The target is the C2 tensin-type domain of mouse Tensin-2: SSPLFLHYVFVPVLPAFEPNTGFQPFLKIYQSMQLVYTSGVYRIAGPGPQQLCISLEPALLLKGDVMVTCYHKGGQGTDRTLVFRVQFHTCTIHGSRLTFPKDQLDEAWADERFPFQASVEFVFSSS

The starting binder is an antibody Fv: VH: QVQLVQSGAEVKKPGSSVKVSCKASGGSFSYRVMHWVRQAPGQGLEWIGRIAPIFDKTNYNQKFKGRATITADKSTSTAYMELSSLRSEDTAVYYCARYGATPKYQFYYWGQGTLVTVSS VL: QIQLTQSPSSLSASVGDRVTITCSASSSENPIYWYQQKPGKAPKAWIYYTSNLESGVPSRFSGSGSGTDYTLTISSLQPEDFATYYCQQYDNSQFTFGGGTKVEIK

In silico complex, binder last:
């Protein structure tokens, strides 16, 4: 299958994630079980847009088995908390967008802080 | 105020099944995850599994996978835990439980418990 | 699956004593939660995120620890504190409890 460029990841904003610190998401992306991308840590303290757009610049070239994890940075007694995890293969992607509703997100499906109608979206272009 | 009310005590024979109910009130049922935890006499606590009623999606402690079935009825705000192929070791108090208002991976609301006794 | 080892399994103490309960966890990246349970009753959430007291928990209780080793401490034991205490951890979509520590009157 042909490689794809990942340009954007849209992550739901979870302002009630922790009562005192808010939501501090960051991504790690693995290709064939090797870490290929780590985002900076975002800080979302109050109301705002429903989604955070994480822009990958330069776009990340991906091929084959991909795992994307999103963590929340911080919280007392912990370095990070897993927010969601998804896995996909690039050959299954048709078009430029891939969307995972909450019930298809590892960890998040059982997380009451994650809105039931929210989703995670990935935006690609052809290589 | 969230309240969890469980079905009454049961006496069962080995090899049979038991189905314990847990009726929730005082909050949204569909969007809250319901957990099941048991405690054998004189023993510690043991997590059985959970259900997200809105998605009808479950996950289980591997020890109970294949014997435990957790379900939910959104119309009656009631969750159920069924344990099959009962043995004397399954004698325990079975609790339903939920997180508090701020989810912290800690069970804040508990049902009163349902004693299940497995004896010949 | 994660293992949580509590010690001691039981202890006897007098009112006014300083009591320390330990919990050893196999995961160093997740916090520990504590419960208090009295006979015939469901457990009560007691300490969350290792060191934060739940509402209504007296200030004589404290929690601490990091990595694999965690403690619950009662600075001056009171009659209402005689109970069994459990630690708990969430990791990889599983909940695990320690075996419990029974605190008894001497």
């Amino acid at each position: 299958s042909s490689p794809l460029f990942l340009h954007y990841v849209f992550v739901p904003v979870l302002p009630a994630f922790e009562p005192n610190t808010g939501f501090q998401p960051f991504l790690k992306i693995y290709q064939s079980m090797q870490l290929v991308y780590t985002s900076g840590v975002y800080r979302i303290a109050g109301p705002g847009p429903q989604q955070l757009c994480i822009s990958l610049e330069p776009a990340l070239l991906l091929k084959g088995d991909v795992m994307v994890t999103c963590y929340h940075k911080g919280g007392q007694g912990t370095d990070r908390t897993l927010v969601f995890r998804v896995q996909f293969h690039t050959c299954t992607i048709h078009g430029s967008r891939l969307t995972f509703p909450k019930d298809q997100l590892d960890e998040a499906w059982a997380d009451e802080r994650f809105p039931f109608q929210a989703s995670v979206e990935f935006v690609f272009s052809s290589s | 105020q969230v309240q969890l009310v469980q079905s009454g005590a049961e006496v069962k024979k080995p090899g049979s099944s038991v189905k314990v109910s847990c009726k929730a009130s005082g909050g949204s049922f569909s969007y809250r995850v319901m957990h099941w935890v048991r405690q054998a006499p004189g023993q510690g606590l043991e997590w059985i599994g959970r259900i997200a009623p809105i998605f009808d999606k479950t996950n289980y402690n591997q020890k109970f996978k294949g014997r435990a079935t957790i379900t939910a009825d959104k119309s009656t705000s009631t969750a159920y835990m069924e344990l099959s192929s009962l043995r004397s070791e399954d004698t325990a108090v079975y609790y339903c439980a939920r997180y508090g208002a701020t989810p912290k991976y800690q069970f804040y609301y508990w049902g009163q418990g349902t004693l299940v006794t497995v004896s010949s | 699956q994660i293992q949580l080892t509590q010690s001691p399994s039981s202890l006897s103490a007098s009112v006014g004593d300083r009591v320390t309960i330990t919990c050893s966890a196999s995961s160093s990246e997740n916090p520990i939660y504590w419960y208090q349970q009295k006979p015939g009753k469901a457990p009560k959430a007691w300490i969350y995120y290792t060191s934060n007291l739940e509402s209504g928990v007296p200030s004589r209780f404290s929690g601490s620890g990091s990595g694999t080793d965690y403690t619950l401490t009662i600075s001056s034991l009171q009659p209402e504190d005689f109970a069994t205490y459990y630690c708990q951890q969430y990791d990889n979509s599983q909940f695990t409890f320690g075996g419990g520590t029974k605190v008894e009157i001497k």

Binder residues carry H: or L: for the heavy or light chain, and target residues have no prefix. Numbering runs sequentially along each chain.

The site combines a hydrophobic patch (W109, A110, F116) with charged loop residues, including E107, E112, R113 and R80. The heavy chain initially covers the patch, while the light chain reaches R80 and E107. All structures and outcomes here are computed, and none has been confirmed by experiment. Each variant is built on, and compared with, the best design so far, called the incumbent.

## Variant 1: H:58

Is T to S at position H:58 predicted to tighten binding? No, binding is essentially unchanged. Either residue only grazes W109, so the threonine methyl seems dispensable. The swap is not kept.

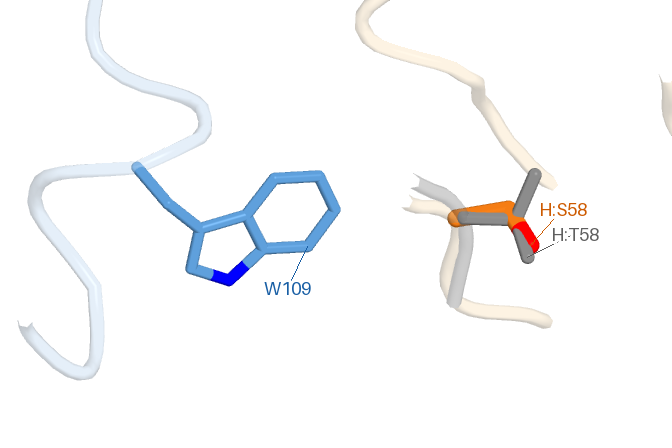
T to S at H:58 beside W109, with the old side chain gray, the new one orange and the target blue. Each close-up shows one of several predicted models, with close polar atoms joined by dashes; the description keeps to bonds found in a majority of the models.

## Variant 2: H:57, H:59, L:29

Should K to Y at H:57, N to F at H:59 and E to Q at L:29 weaken binding? Yes, predicted binding is far worse. The original residues hydrogen-bond to the D103 backbone, rest against W109 and pair with R80. The variant cannot be placed reliably, so the cause stays unclear.

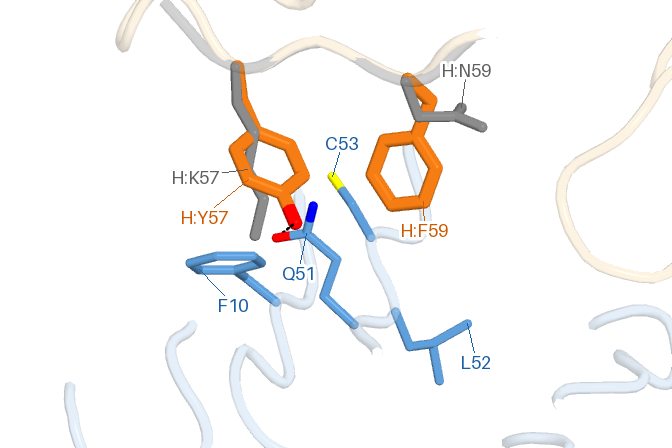
K to Y at H:57 and N to F at H:59 near F10, Q51 and L52, with the old binder overlaid on the new pose.

## Variant 3: H:32, H:52, H:103, L:30

Do R to H at H:32, A to G at H:52, P to D at H:103 and N to G at L:30 improve binding? No, they make predicted binding much worse. The replaced heavy-chain residues touch E112, W109 and R113, but without a trustworthy new pose no single swap can be blamed.

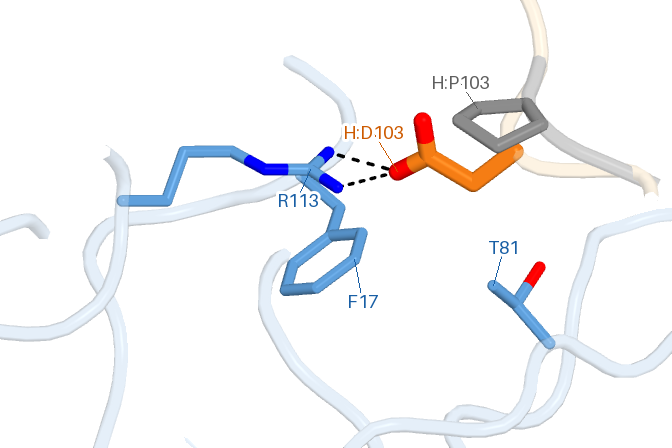
P to D at H:103 near F17, T81 and R113, with the old binder overlaid.

## Variant 4: H:32, H:102–104

Do R to K at H:32, T to S at H:102, P to G at H:103 and K to E at H:104 damage binding? They don't; modelled binding is stable. H:K32 lacks the arginine's salt bridge to E112, while H:E104 gains one to R113, perhaps compensating. The incumbent stays.

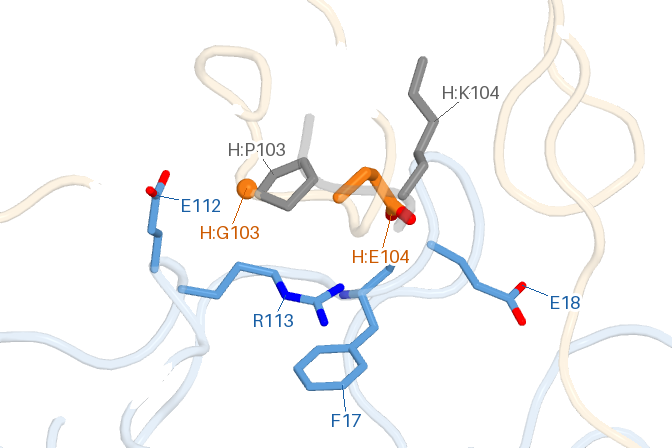
P to G at H:103 and K to E at H:104 near F17, E18, E112 and R113.

## Variant 5: H:33, L:49, L:92, L:93

Is binding tighter with V to R at H:33, Y to L at L:49, N to W at L:92 and S to H at L:93? No, it is predicted to be far weaker. H:V33 sits against A110, where arginine may be too long, though the new pose is too uncertain to tell.

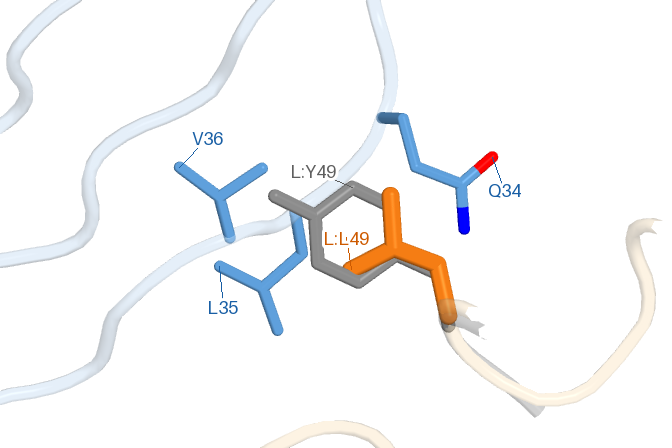
Y to L at L:49 near Q34, L35 and V36, with the old binder overlaid.

## Variant 6: H:57, H:102, L:49

Should K to M at H:57, T to Y at H:102 and Y to S at L:49 weaken binding? No, the prediction is about the same. H:Y102 adds hydrogen bonds to the backbone of F17 and E18, but nonpolar H:M57 gives up the one to D103. These effects may cancel, and nothing is kept.

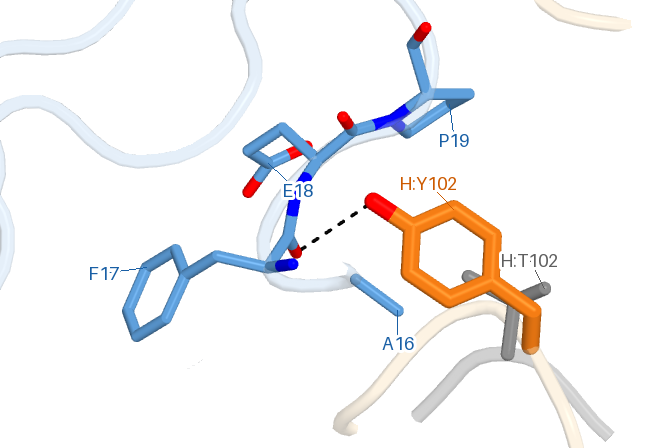
T to Y at H:102 beside A16, F17, E18 and P19.

## Variant 7: L:51

Does S to Y at position L:51 improve binding? No, it is computed to be roughly neutral. The larger ring leans on Q76, which serine only brushes, but covering this polar loop residue apparently adds little.

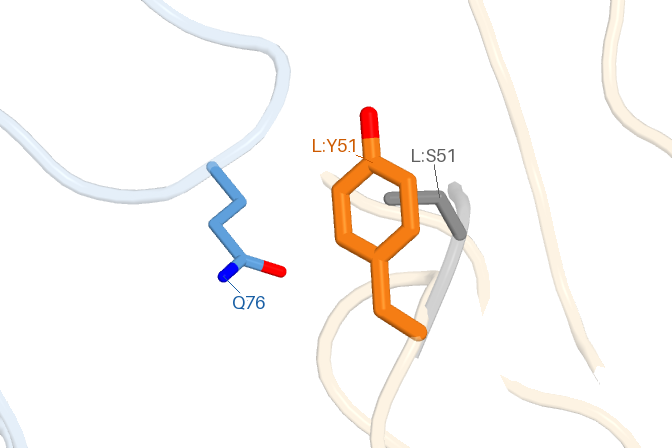
S to Y at L:51 beside Q76.

## Variant 8: H:33

Does V to N at position H:33 damage binding? It doesn't; predicted binding holds. Asparagine trades packing against A110 for a hydrogen bond to its backbone. The main-chain bond to E112 persists, although H:R32 loses its salt bridge there. Valine stays.

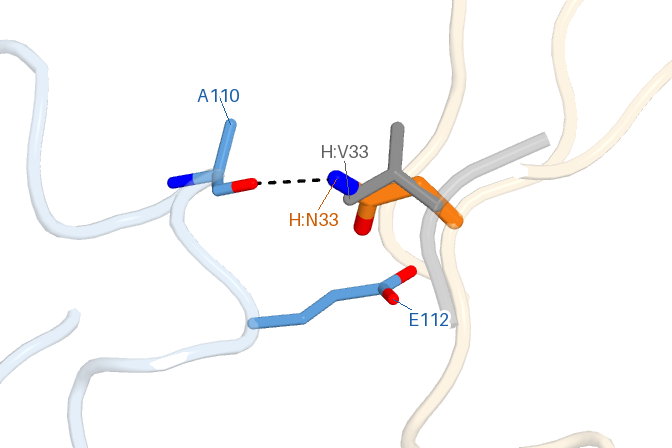
V to N at H:33 with A110 and E112.

## Variant 9: H:34, H:99, H:103, L:30

Do M to L at H:34, Y to F at H:99, P to D at H:103 and N to T at L:30 tighten binding? No, expected binding is essentially unchanged. H:D103 gains a hydrogen bond to the E18 backbone, possibly offset by repulsion between the two acids. The other three positions hardly engage the target.

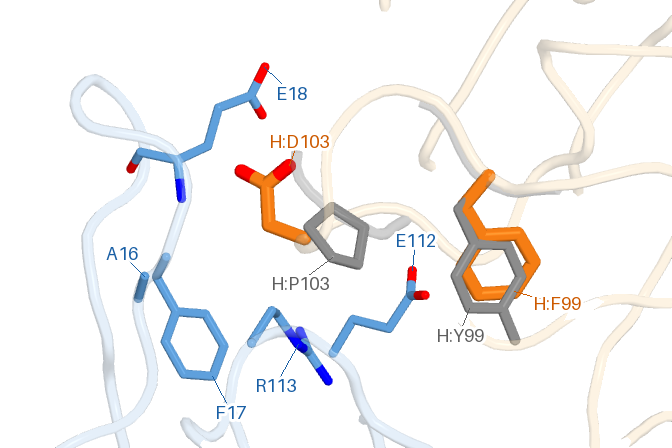
P to D at H:103 and Y to F at H:99 near E18, E112 and R113, with the old binder overlaid.

## Variant 10: L:90

Should Y to K at position L:90 weaken binding? No, it is predicted to bind better. Tyrosine lies against E107 and hydrogen-bonds to it, whereas lysine forms a salt bridge, suggesting that this acid prefers a charged partner. L:Y49 also gains hydrogen bonds to R113 and the F17 backbone, while H:Y105 loses its bond to R113. This variant replaces the starting design as the incumbent.

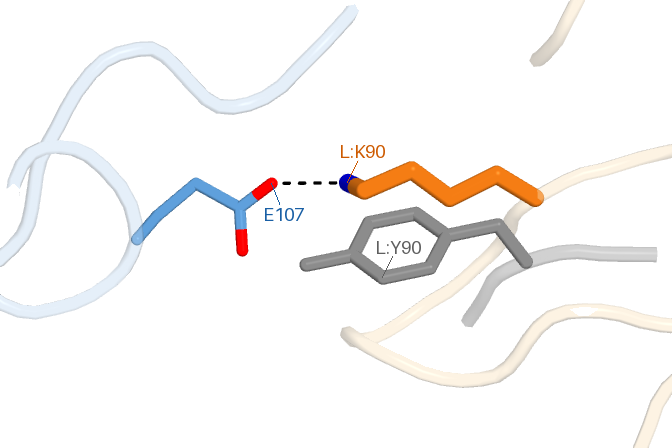
Y to K at L:90 beside E107.

## Variant 11: H:32, L:29, L:30, L:92

Do R to K at H:32, E to D at L:29, N to Y at L:30 and N to D at L:92 improve binding? No, the modelled effect is roughly neutral. L:D92 gains a salt bridge to R85 and a hydrogen bond to Y71, but L:Y49 loses its F17 bond and P19 packing, perhaps evening things out. The incumbent stays.

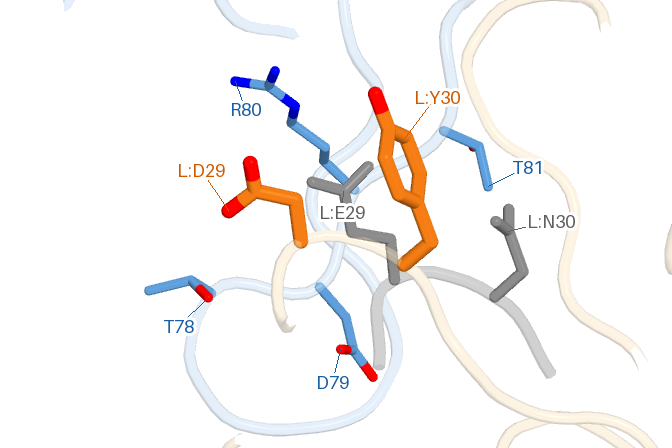
E to D at L:29 and N to Y at L:30 along T78, D79, R80 and T81.

## Variant 12: L:30

Does N to Y at position L:30 damage binding on its own? It does; predicted binding suffers. Asparagine skims the region around T78 and R80, while tyrosine finds no steady partner. The neighboring salt bridge from L:E29 to R80 disappears, as do hydrogen bonds to F17 and E107, so the harm may be indirect.

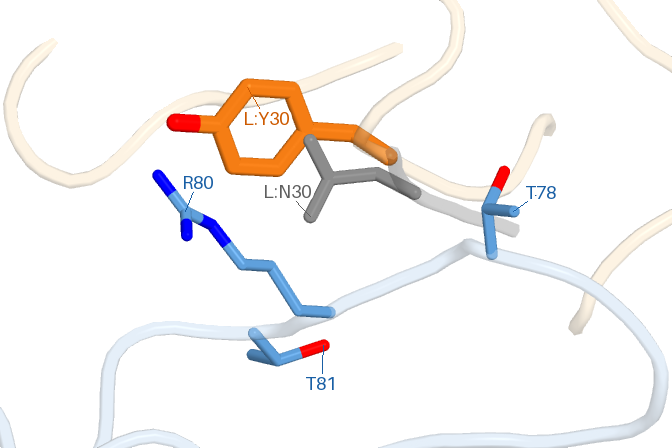
N to Y at L:30 near T78, R80 and T81.

## Variant 13: H:32, H:58, L:29, L:92

Is binding tighter with R to K at H:32, T to S at H:58, E to D at L:29 and N to D at L:92? Yes, it is predicted to be slightly tighter. L:D92 pairs with R85 and H:R50 with E107. Against that, the shorter H:K32 and L:D29 lose salt bridges to E112 and R80, and L:D92 lies near the like-charged E107, which may limit the gain. No swap can take sole credit, and all four join the incumbent.

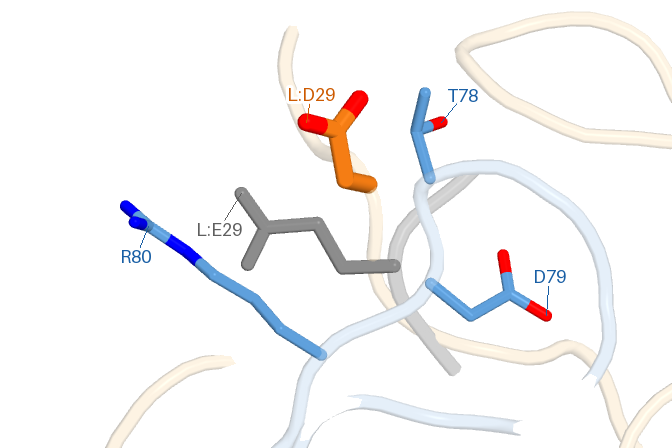
E to D at L:29 with T78, D79 and R80.

## Variant 14: H:52, L:49, L:51

Should A to F at H:52, Y to H at L:49 and S to T at L:51 weaken binding? Yes, computed binding is far worse. In the incumbent, H:A52 nestles against W109, while L:Y49 and L:S51 hydrogen-bond to R113 and Q76. Phenylalanine may crowd W109, but no dependable pose shows this.

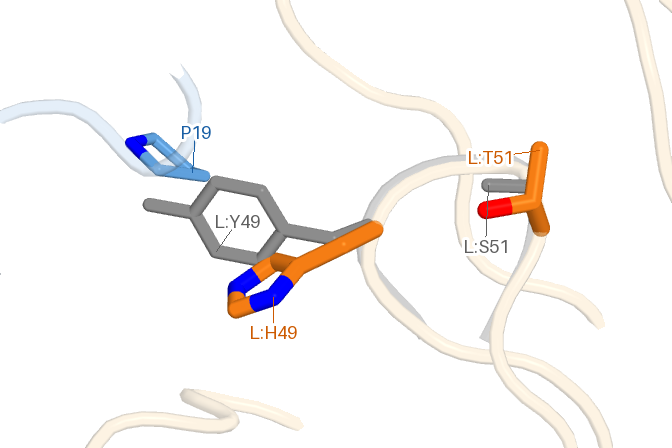
Y to H at L:49 and S to T at L:51 near P19, with the old binder overlaid.

## Variant 15: H:105

Does Y to L at position H:105 improve binding? No, it is predicted to be roughly neutral. Leucine lies against R113 as tyrosine does, so the aromatic ring seems unnecessary. The incumbent is unchanged.

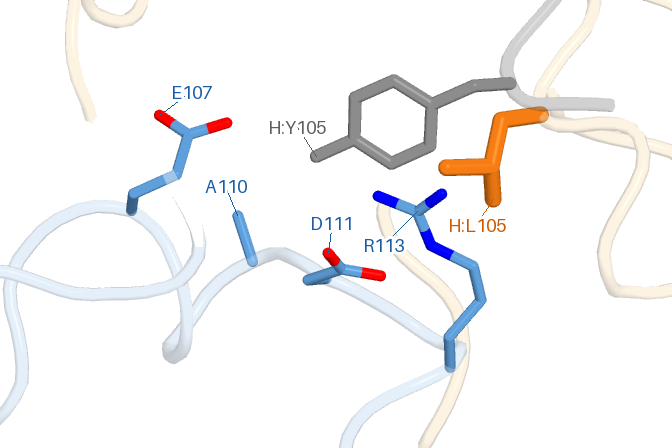
Y to L at H:105 among E107, A110, D111 and R113.

## Variant 16: H:104

Does K to E at position H:104 damage binding? It does; modelled binding suffers. Neither residue touches the target steadily, so direct contacts do not explain the loss. The R113 salt bridge seen in variant 4 is absent and may depend on that variant's other swaps.

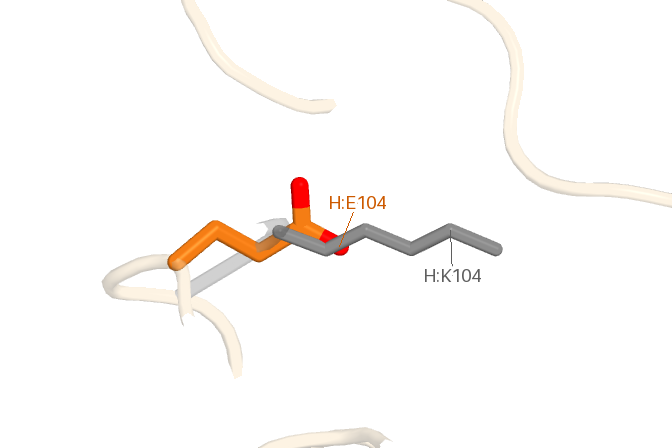
K to E at H:104, with no target residue close enough to draw.

## Variant 17: H:31, H:33, L:49, L:92

Do Y to N at H:31, V to R at H:33, Y to K at L:49 and D to W at L:92 tighten binding? No, predicted binding is much weaker. The replaced residues engage F116, A110, R113 and R85, and no reliable pose emerges. Variant 5 also combines H:R33, L:W92 and loss of L:Y49, so these suspects cannot be separated.

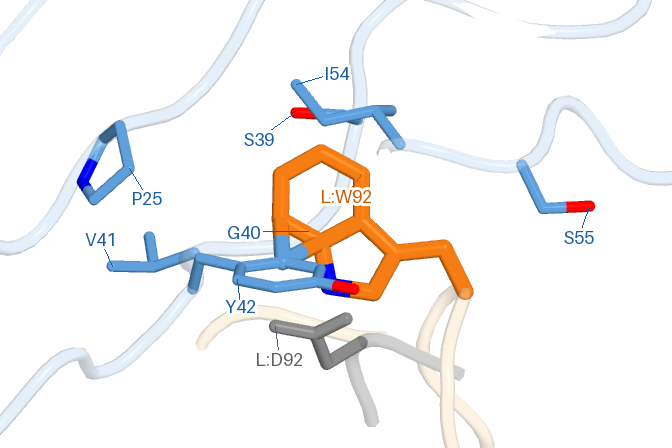
D to W at L:92 near P25, V41 and Y42, with the old binder overlaid.

## Variant 18: H:103, H:105, L:30

Should P to G at H:103, Y to L at H:105 and N to Y at L:30 weaken binding? No, binding is expected to be slightly better. H:L105 stays against R113, while H:G103 and L:Y30 only graze the target. The benefit may arise elsewhere, as L:D29 pairs with R80 and L:Y49 regains its F17 backbone bond. Since L:Y30 alone hurts in variant 12, context appears to matter. All three swaps are kept.

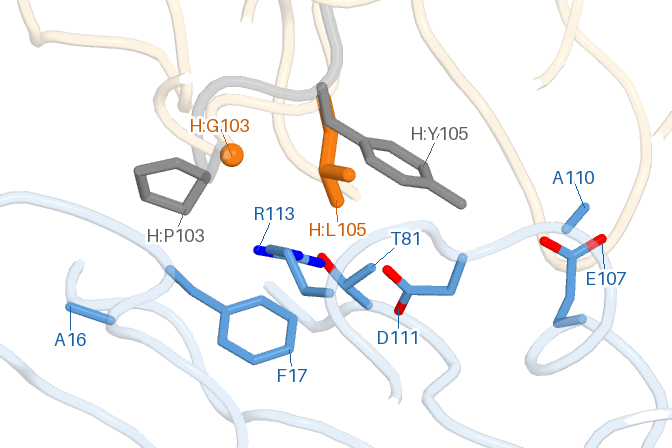
Y to L at H:105 and P to G at H:103 near F17, E107 and R113.

## Variant 19: L:29

Does D to E at position L:29 improve binding? No, the predicted effect is roughly neutral. Both acids make the same salt bridge and backbone hydrogen bond with R80, so length seems to matter little. Aspartate stays.

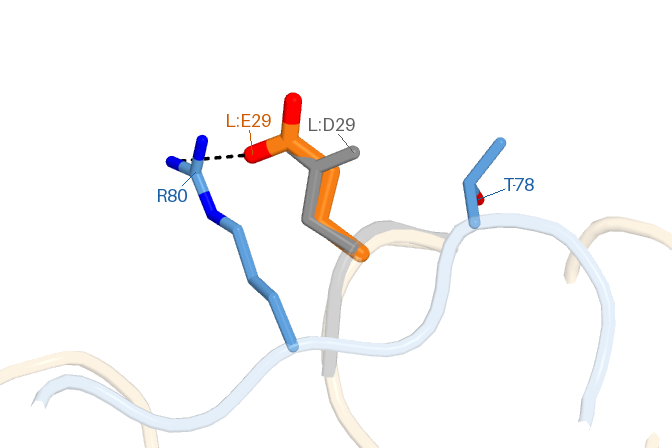
D to E at L:29 beside T78 and R80.

## What the predictions favor

The best design is variant 18, which includes the swaps of variants 10 and 13 and is predicted to bind far better than the start: VH: QVQLVQSGAEVKKPGSSVKVSCKASGGSFSYKVMHWVRQAPGQGLEWIGRIAPIFDKSNYNQKFKGRATITADKSTSTAYMELSSLRSEDTAVYYCARYGATGKLQFYYWGQGTLVTVSS VL: QIQLTQSPSSLSASVGDRVTITCSASSSDYPIYWYQQKPGKAPKAWIYYTSNLESGVPSRFSGSGSGTDYTLTISSLQPEDFATYYCQQKDDSQFTFGGGTKVEIK

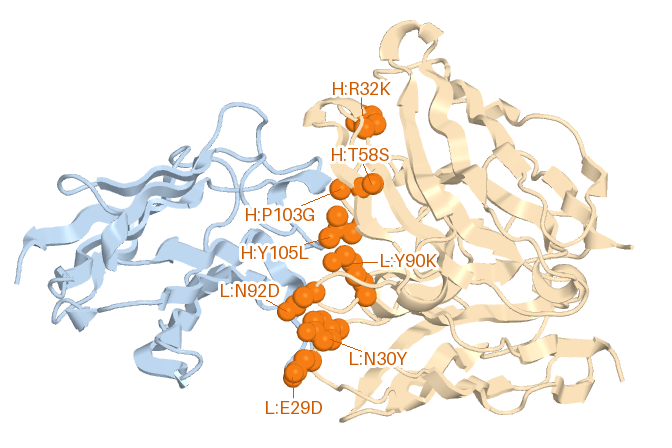
The final complex, with the target pale blue, the binder pale orange and side chains that differ from the start as orange spheres.

The predictions favor a hydrophobic heavy-chain core with complementary charges around it. H:Y31, H:I54 and H:F55 cover F116, while compact H:A52 and H:V33 fit against W109 and A110. Positive L:K90 facing E107 is the only gain traced to a single swap, and H:R50 pairs with the same acid. Acids at L:29 and L:92 suit R80 and R85, L:Y49 links F17 to R113, and either leucine or tyrosine serves at H:105.

The largest predicted losses come from combined swaps, so the warnings are tentative: avoid resizing H:A52, placing bulky residues at H:33 or L:92, or pairing aromatics at H:57 and H:59 with a neutral L:29. Positions with little contact, such as L:30 and H:104, also need care, because the same swap there fares differently in different backgrounds.